Q: The target is RNA polymerase alpha subunit C-terminal domain-containing protein, from Planctomycetota.

Target sequence: MALYRVLKSLTTGHQPGDIVSGDRFESRVLAALVKVRAISEVRPPPLSELPGWEARAEKLREIGVVTVRDFLEADDDKVRELFNYKRTSTVAKWKTEAEKWVRAGPGKSRK

Starting minibinder sequence: SIEDFKFLFTVVLYLLFPDSDPEEIVEEIVRELSADMGISEEEQKALIERFLEIIKKLKKSSQ

Predicted structure:
């Protein structure tokens, strides 16, 4: 299921910057909201779409990190503290993994 | 068609706040979306006028 960033306030109560699931809207309405630039499909893909990243993505969302771009721009120490690590080396490894995923393109990821 | 009418009005309702200028929102939505729907310029004008009429009625009912 794809995620979308809200670009314009919606009468549903969503504000610019909010993230919504595409299944909240009928598919024709979803496409229309994208076309009129009220929402935008999250690109690069949400972290939740990376294989094996579902748990990490859920936790990272707590600090407003949703996409690979958000994650690459995130402060390593903030991410480390979120996951209770003593060092940032695991976070650096994760950023390398996420970046390789984006460069390789969607679809198939190998570890 | 009735389905197209409902679809377009649904999109308008997601974006139309009470303090917004309904003319700007309705015109933008109808014209942006109509290009993909094969709706003539005459039909676009009719839809815009119909939507504005409905919105005006709804505002009167709530106030």
């Amino acid at each position: 299921m794809a995620l979308y960033r809200v670009l314009k306030s919606l009468t549903t109560g969503h504000q610019p910057g909010d993230i919504v699931s595409g299944d909240r809207f009928e598919s024709r309405v979803l496409a229309a909201l994208v076309k009129v630039r009220a929402i935008s499909e999250v690109r690069p893909p949400p972290l939740s779409e990376l294989p094996g990243w579902e748990a990490r993505a859920e936790k990272l969302r707590e600090i407003g990190v949703v996409t690979v771009r958000d994650f690459l721009e995130a402060d390593d120490d903030k991410v480390r503290e979120l996951f209770n690590y003593k060092r940032t080396s695991t976070v650096a490894k994760w950023k390398t993994e996420a970046e390789k995923w984006v460069r390789a393109g969607p679809g198939k990821s190998r570890k | 068609s009735i389905e197209d009418f409902k679809f377009l009005f649904t999109v308008v309702l997601y974006l139309l706040f009470p303090d917004s200028d309904p003319e700007e929102i309705v015109e933008e939505i109808v014209r942006e979306l109509s290009a993909d729907m094969g709706i003539s310029e005459e039909e676009q004008k009719a839809l815009i006028e119909r939507f504005l009429e409905i919105i005006k009625k709804l505002k009167k009912s709530s106030q």

A: The structures and binding outcomes discussed here are all computed, not measured.

Q: What does V11P + M37L do to the binder?

A: It is predicted to weaken binding greatly, so the starting design remains the parent sequence. Binder V11 grazes target V29, A32 and L33, and binder M37 grazes target R28, but the mutant has no reliable placement. Proline may disrupt the first helix, although its effect cannot be separated from that of M37L.

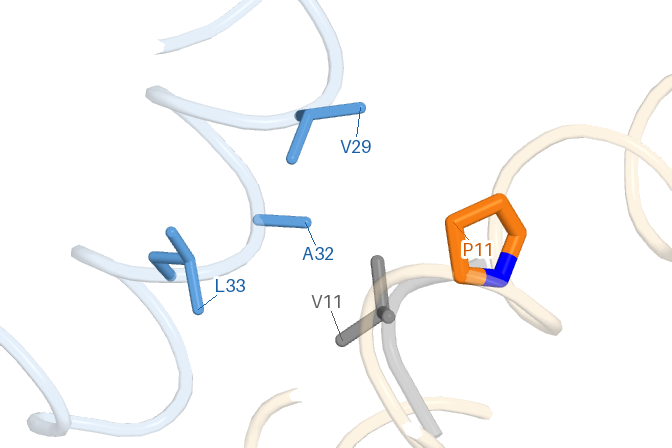
V11P beside target V29, A32 and L33, with the old side chain gray, the new one orange and target residues blue. Here and below, any dashes link polar atoms that lie close in one sampled model; only those that persist from model to model count as bonds in the text.

Q: What about E3W + T10L + F17L?

A: This mutant is expected to reduce affinity sharply and is dropped. Binder E3 and T10 only skim the target, whereas F17, in a loop, rests against target S9, L10 and T11. Losing that ring could matter, but no dependable pose emerges to show which replacement is responsible.

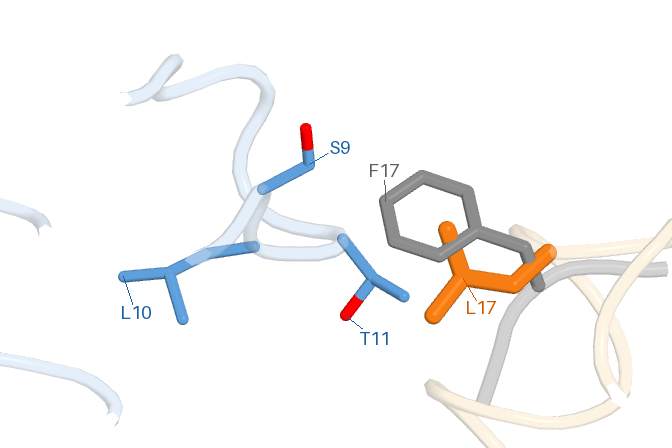
F17L near target S9, L10 and T11, with the mutant overlaid on the parent's pose.

Q: And E28H alone?

A: It is predicted to be very damaging, and the parent sequence stands. Binder E28, on the second helix, forms a salt bridge with target K8. Histidine lacks the negative charge for that pairing, which may be why this mutant finds no convincing position on the target.

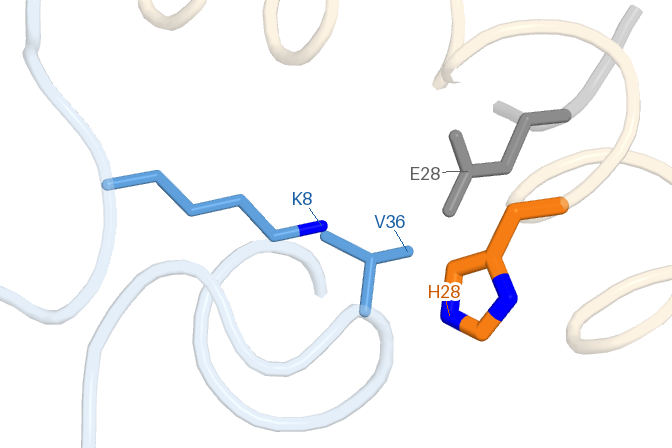
E28H with target K8 and V36.

Q: How does T10K + I29V + E43R fare?

A: It is predicted to strengthen binding and becomes the parent sequence. Binder T10 only brushes target V29, while the longer, positive lysine lies against it and forms a salt bridge with target E26. Binder V11 also settles against target A32. I29V loosens contact with target V36, and position 43, on the third helix, has no lasting target contact. The salt bridge is a plausible cause, but T10K is not tested alone.

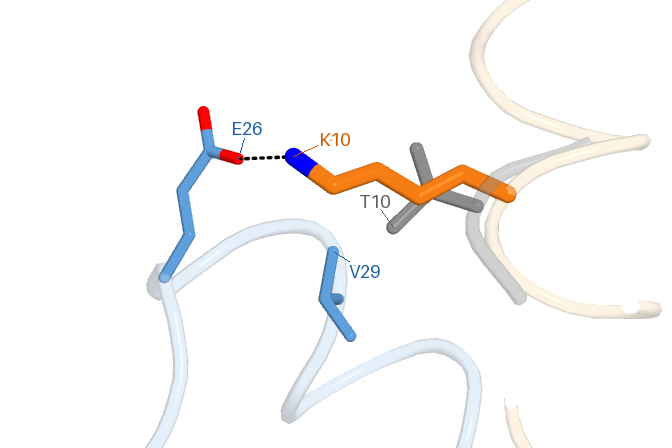
T10K with target E26 and V29.

Q: What happens with Y14K + E28R + A35P?

A: The mutant is predicted to destabilize the complex and is set aside. Lysine at binder position 14 keeps the backbone hydrogen bonds with target T11 and the contact with target V29, but loses tyrosine's packing against target T12 and F25. E28R turns the salt bridge with target K8 into a meeting of positive charges. A35P puts proline into the second helix, away from the contacts. Any of these could contribute.

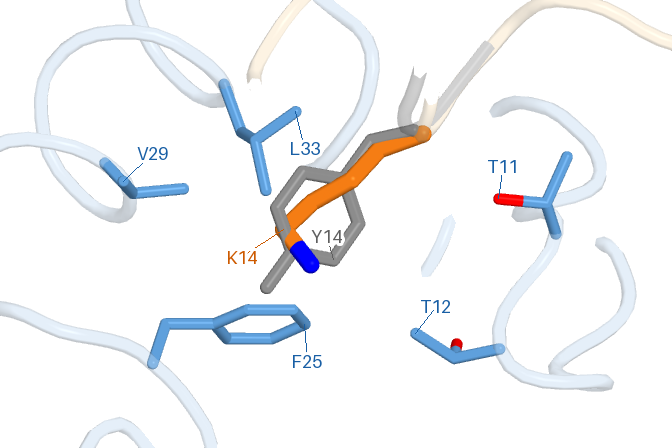
Y14K with target T11, T12, F25, V29 and L33.

Q: And F7V + Y14R + L15D?

A: These are predicted to weaken binding severely, so none is kept. In the parent sequence, F7 covers target R28, V29 and A32, Y14 lies against target T12, F25 and V29, and L15 sits at the contact's fringe. No trustworthy pose is found for the mutant, perhaps because it removes aromatic rings and brings charges to a largely nonpolar patch.

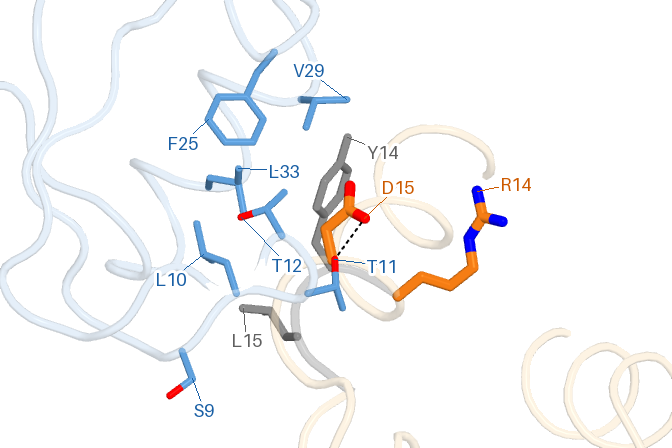
Y14R + L15D with target S9, L10, T11, T12, F25, V29 and L33.

Q: What does V11I do?

A: It is expected to enhance affinity, and this mutant is the new parent sequence. Valine at this first-helix position nestles against target A32, and isoleucine reaches target V29 too. The extra carbon probably fills the nonpolar space better. The gain comes even though binder E32 loses its packing against target V36.

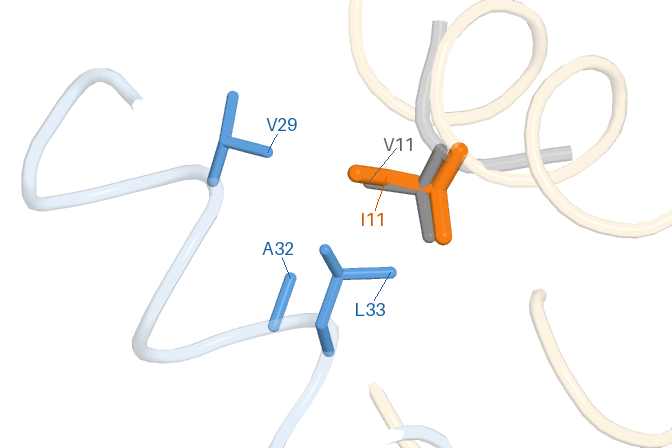
V11I with target V29, A32 and L33.

Q: What about E32T?

A: It is predicted to be tolerated, without a gain that would change the parent sequence. On the second helix, glutamate hardly meets target K35 and V36, while threonine sits against both. Binder K10 also gains contact with target V29. Why this added packing brings no benefit is unclear.

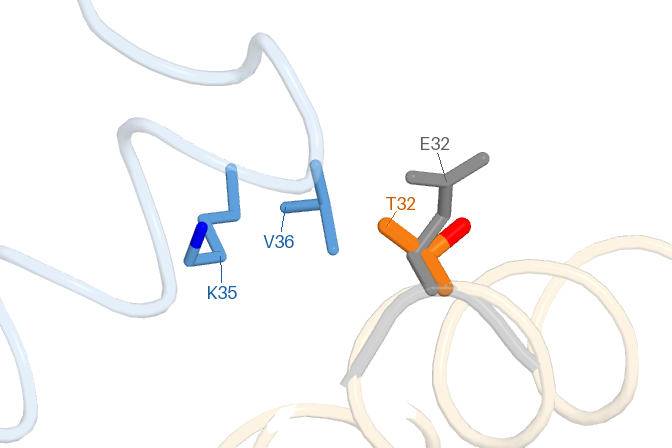
E32T with target K35 and V36.

Q: How does E28H + F51L turn out?

A: The pair is predicted to stabilize the complex, and both replacements enter the parent sequence. Binder H28 gives up the salt bridge with target K8 and hydrogen-bonds to the backbone of target V36. Position 51, on the third helix, has no persistent target contact with either side chain. Binder K10 gains packing against target V29, and binder Y14 against target L33.

E28H alone is predicted to be very damaging in the starting design, so context appears to matter. The difference could come from F51L, the replacements already adopted, or both.

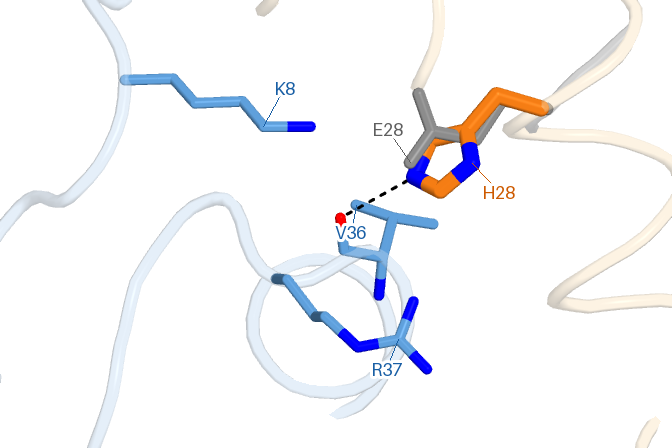
E28H with target K8, V36 and R37.

Q: And L52T?

A: A large drop in affinity is expected, so leucine stays. Neither side chain at this third-helix position holds a contact with the target, so the contacts do not explain the result. Threonine is smaller, more polar and less suited to helices, and might unsettle the binder's own fold.

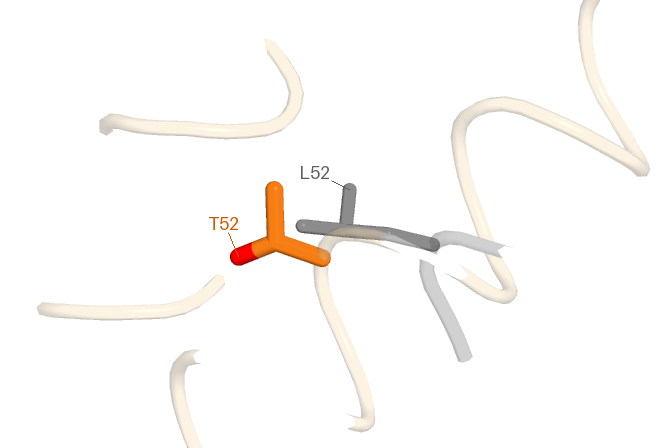
L52T, with no target residue close enough to be drawn.

Q: What comes of F17M + E32T + S34G?

A: Predicted binding is essentially unchanged, as is the parent sequence. Binder M17 lies against target S9, L10 and T11 as phenylalanine does, suggesting that a ring is not essential. E32T gives up the salt bridge that the current parent makes with target R37, keeps contact with target V36 and adds target K35. Position 34 stays out of the interface. Binder D36 gains packing against target K35, while binder Y14 loses target L33.

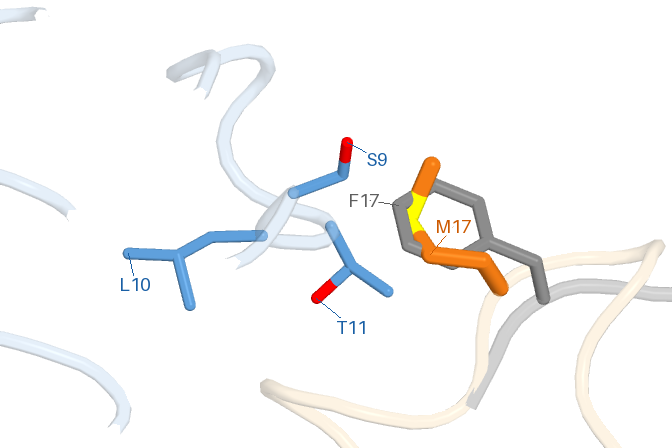
F17M with target S9, L10 and T11.

Q: What about Y14L?

A: It is predicted to be tolerated, though tyrosine is retained. Binder L14 preserves the backbone hydrogen bonds with target T11 and the packing against target F25 and L33, while losing target T12 and V29. A sizeable hydrophobic side chain therefore seems to be enough here.

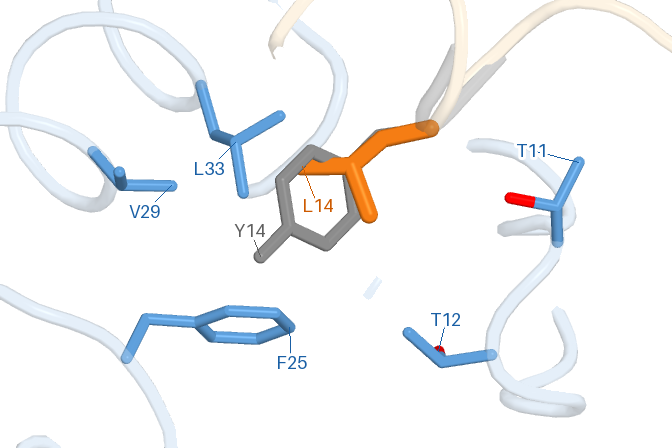
Y14L with target T11, T12, F25, V29 and L33.

Q: And I2D + E32T?

A: Affinity is expected to stay about level, and neither is adopted. Binder position 2 has no regular partner on the target before or after. Binder T32 again trades the salt bridge with target R37 for packing against target K35, and binder K10 slips off target V29. That salt bridge looks dispensable.

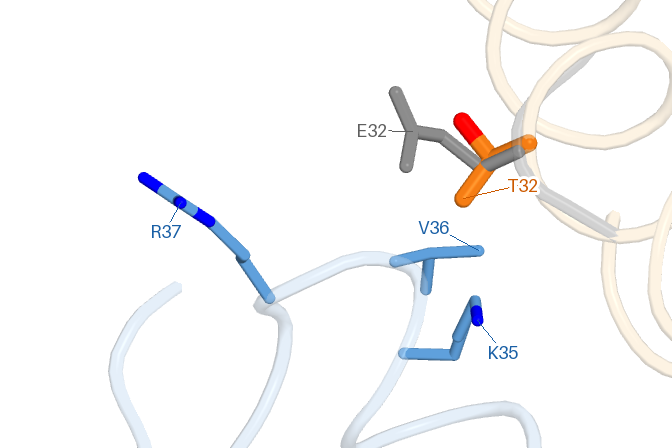
E32T with target K35, V36 and R37.

Q: What does Y14Q + F17L do?

A: It is predicted to destabilize the complex severely and is discarded. Binder Y14 and F17 together cover target S9 through T12, and Y14 also reaches target F25, V29 and L33. The mutant cannot be placed with confidence. Polar glutamine may suit that patch poorly, or leucine may fit badly at position 17; their shares are unknown.

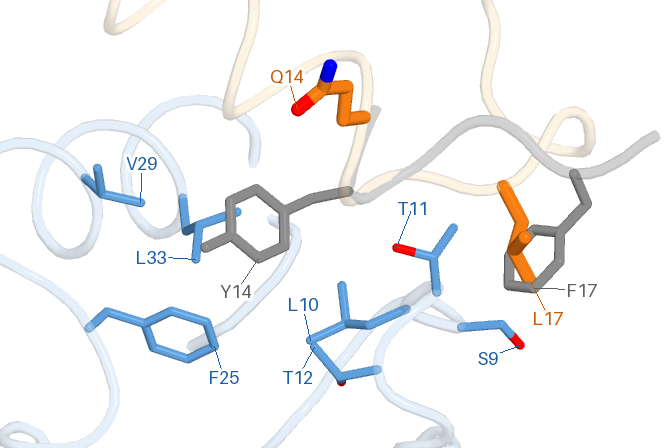
Y14Q + F17L with target S9, L10, T11, T12, F25, V29 and L33.

Q: How about I11A?

A: This replacement is predicted to be highly damaging, so isoleucine remains. Binder I11 fits against target V29 and A32, whereas alanine only skims target A32 and L33. Binder F7 also loses target V29, and a salt bridge gained between binder D4 and target R28 does not compensate. With V11I, this suggests that the position needs enough nonpolar bulk to fill its space.

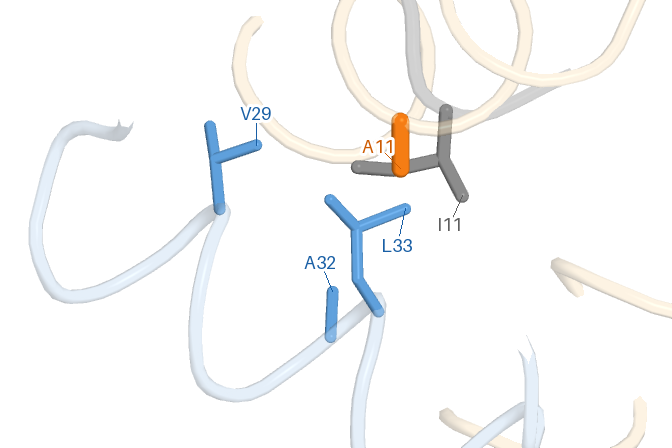
I11A with target V29, A32 and L33.

Q: And F7Y + Y14N?

A: The mutant is predicted to weaken binding greatly and is not carried forward. Binder Y7 adds a hydrogen bond to the backbone of target R28 and still lies against target R28 and A32, but loses target V29. Binder N14 keeps only the backbone-to-backbone hydrogen bond with target T11, shedding the packing against target T12, F25, V29 and L33. Lost nonpolar contact is the likely cause, though neither replacement is isolated.

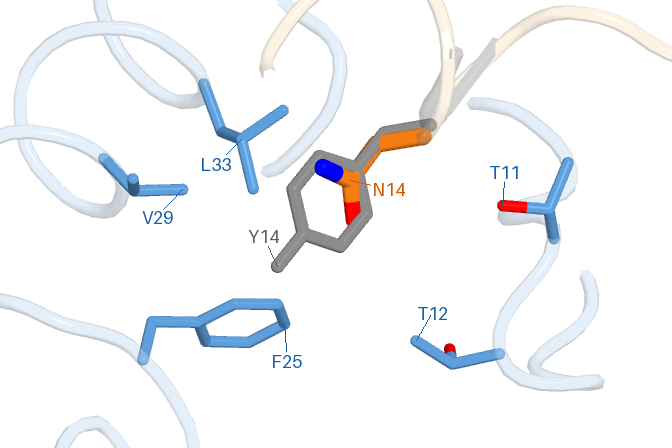
Y14N with target T11, T12, F25, V29 and L33.

Q: What happens with E32R?

A: It is predicted to be neutral, and the parent sequence keeps glutamate. The salt bridge with target R37 gives way to neighboring positive charges, but binder R32 still rests against target V36 and hydrogen-bonds to the backbone of target K35. These effects may offset each other, or the position may simply be permissive.

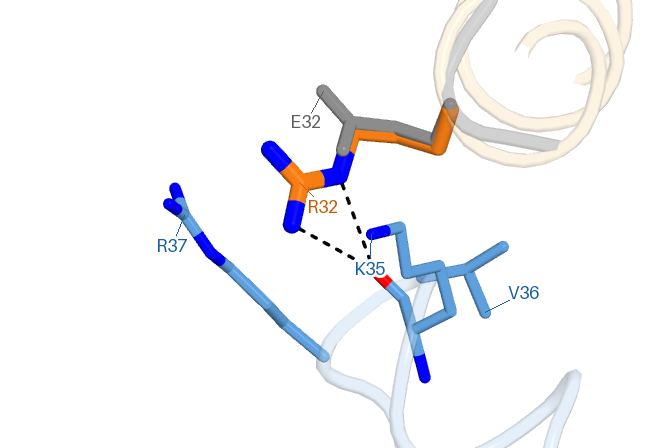
E32R with target K35, V36 and R37.

Q: And I2D + L47I?

A: The pair is predicted to be tolerated, with no advantage, and is not adopted. These positions, on the binder's first and third helices, make no sustained target contact before or after, which fits the flat result.

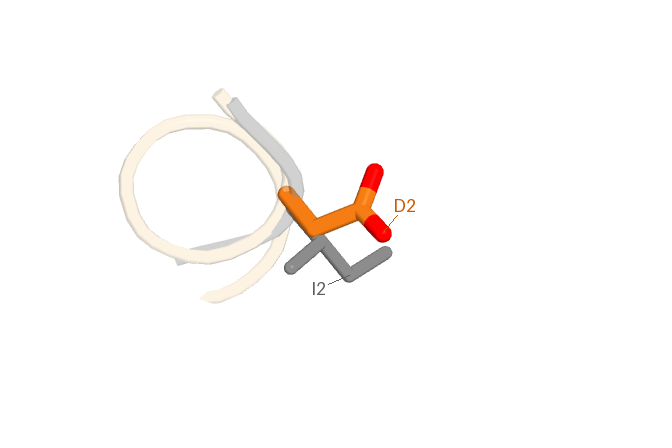
I2D, with no target residue near enough to be shown.

Q: Which design is best overall?

A: The one carrying T10K + V11I + E28H + I29V + E43R + F51L. It is predicted to bind far better than the starting design, with a confidently modelled interface.

Final sequence: SIEDFKFLFKIVLYLLFPDSDPEEIVEHVVRELSADMGISEERQKALIERLLEIIKKLKKSSQ

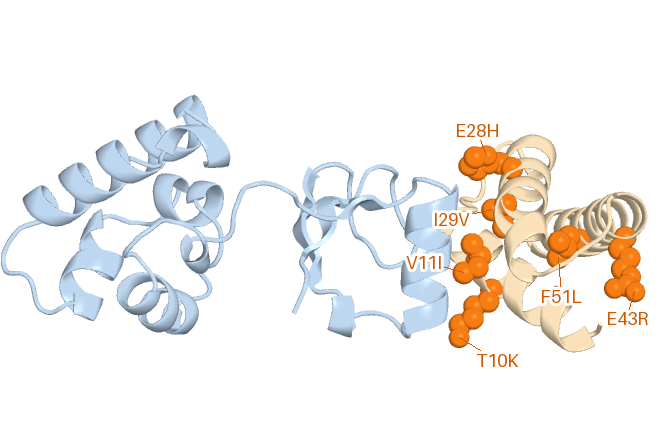
The whole final complex, with the target pale blue, the binder pale orange and side chains that differ from the start as orange spheres.

Q: What does this target want from a binder?

A: The predictions favor nonpolar coverage of target F25, V29, A32 and L33 by the binder's first helix, through F7, I11 and Y14. Position 11 gives the clearest evidence: isoleucine does better than valine and far better than alanine. Position 14 accepts tyrosine or leucine, and the backbone of target T11 or its side chain offers hydrogen bonds to binder L13 and Y14. Phenylalanine or methionine at binder position 17 covers target S9, L10 and T11.

On the second helix, binder L33 lies against target A32, K35 and V36. Polar contacts complete the favored design: binder K10 with target E26, binder D36 with target K35, and binder H28 with the backbone of target V36, although histidine's value depends on context. Binder position 32 accepts glutamate, threonine or arginine.

The predictions argue against alanine at binder position 11 and threonine at 52, even though the latter lies outside the interface. They also disfavor helix prolines, leucine at 17, and lysine, arginine, glutamine or asparagine at 14, but less certainly, since each appears only alongside other replacements.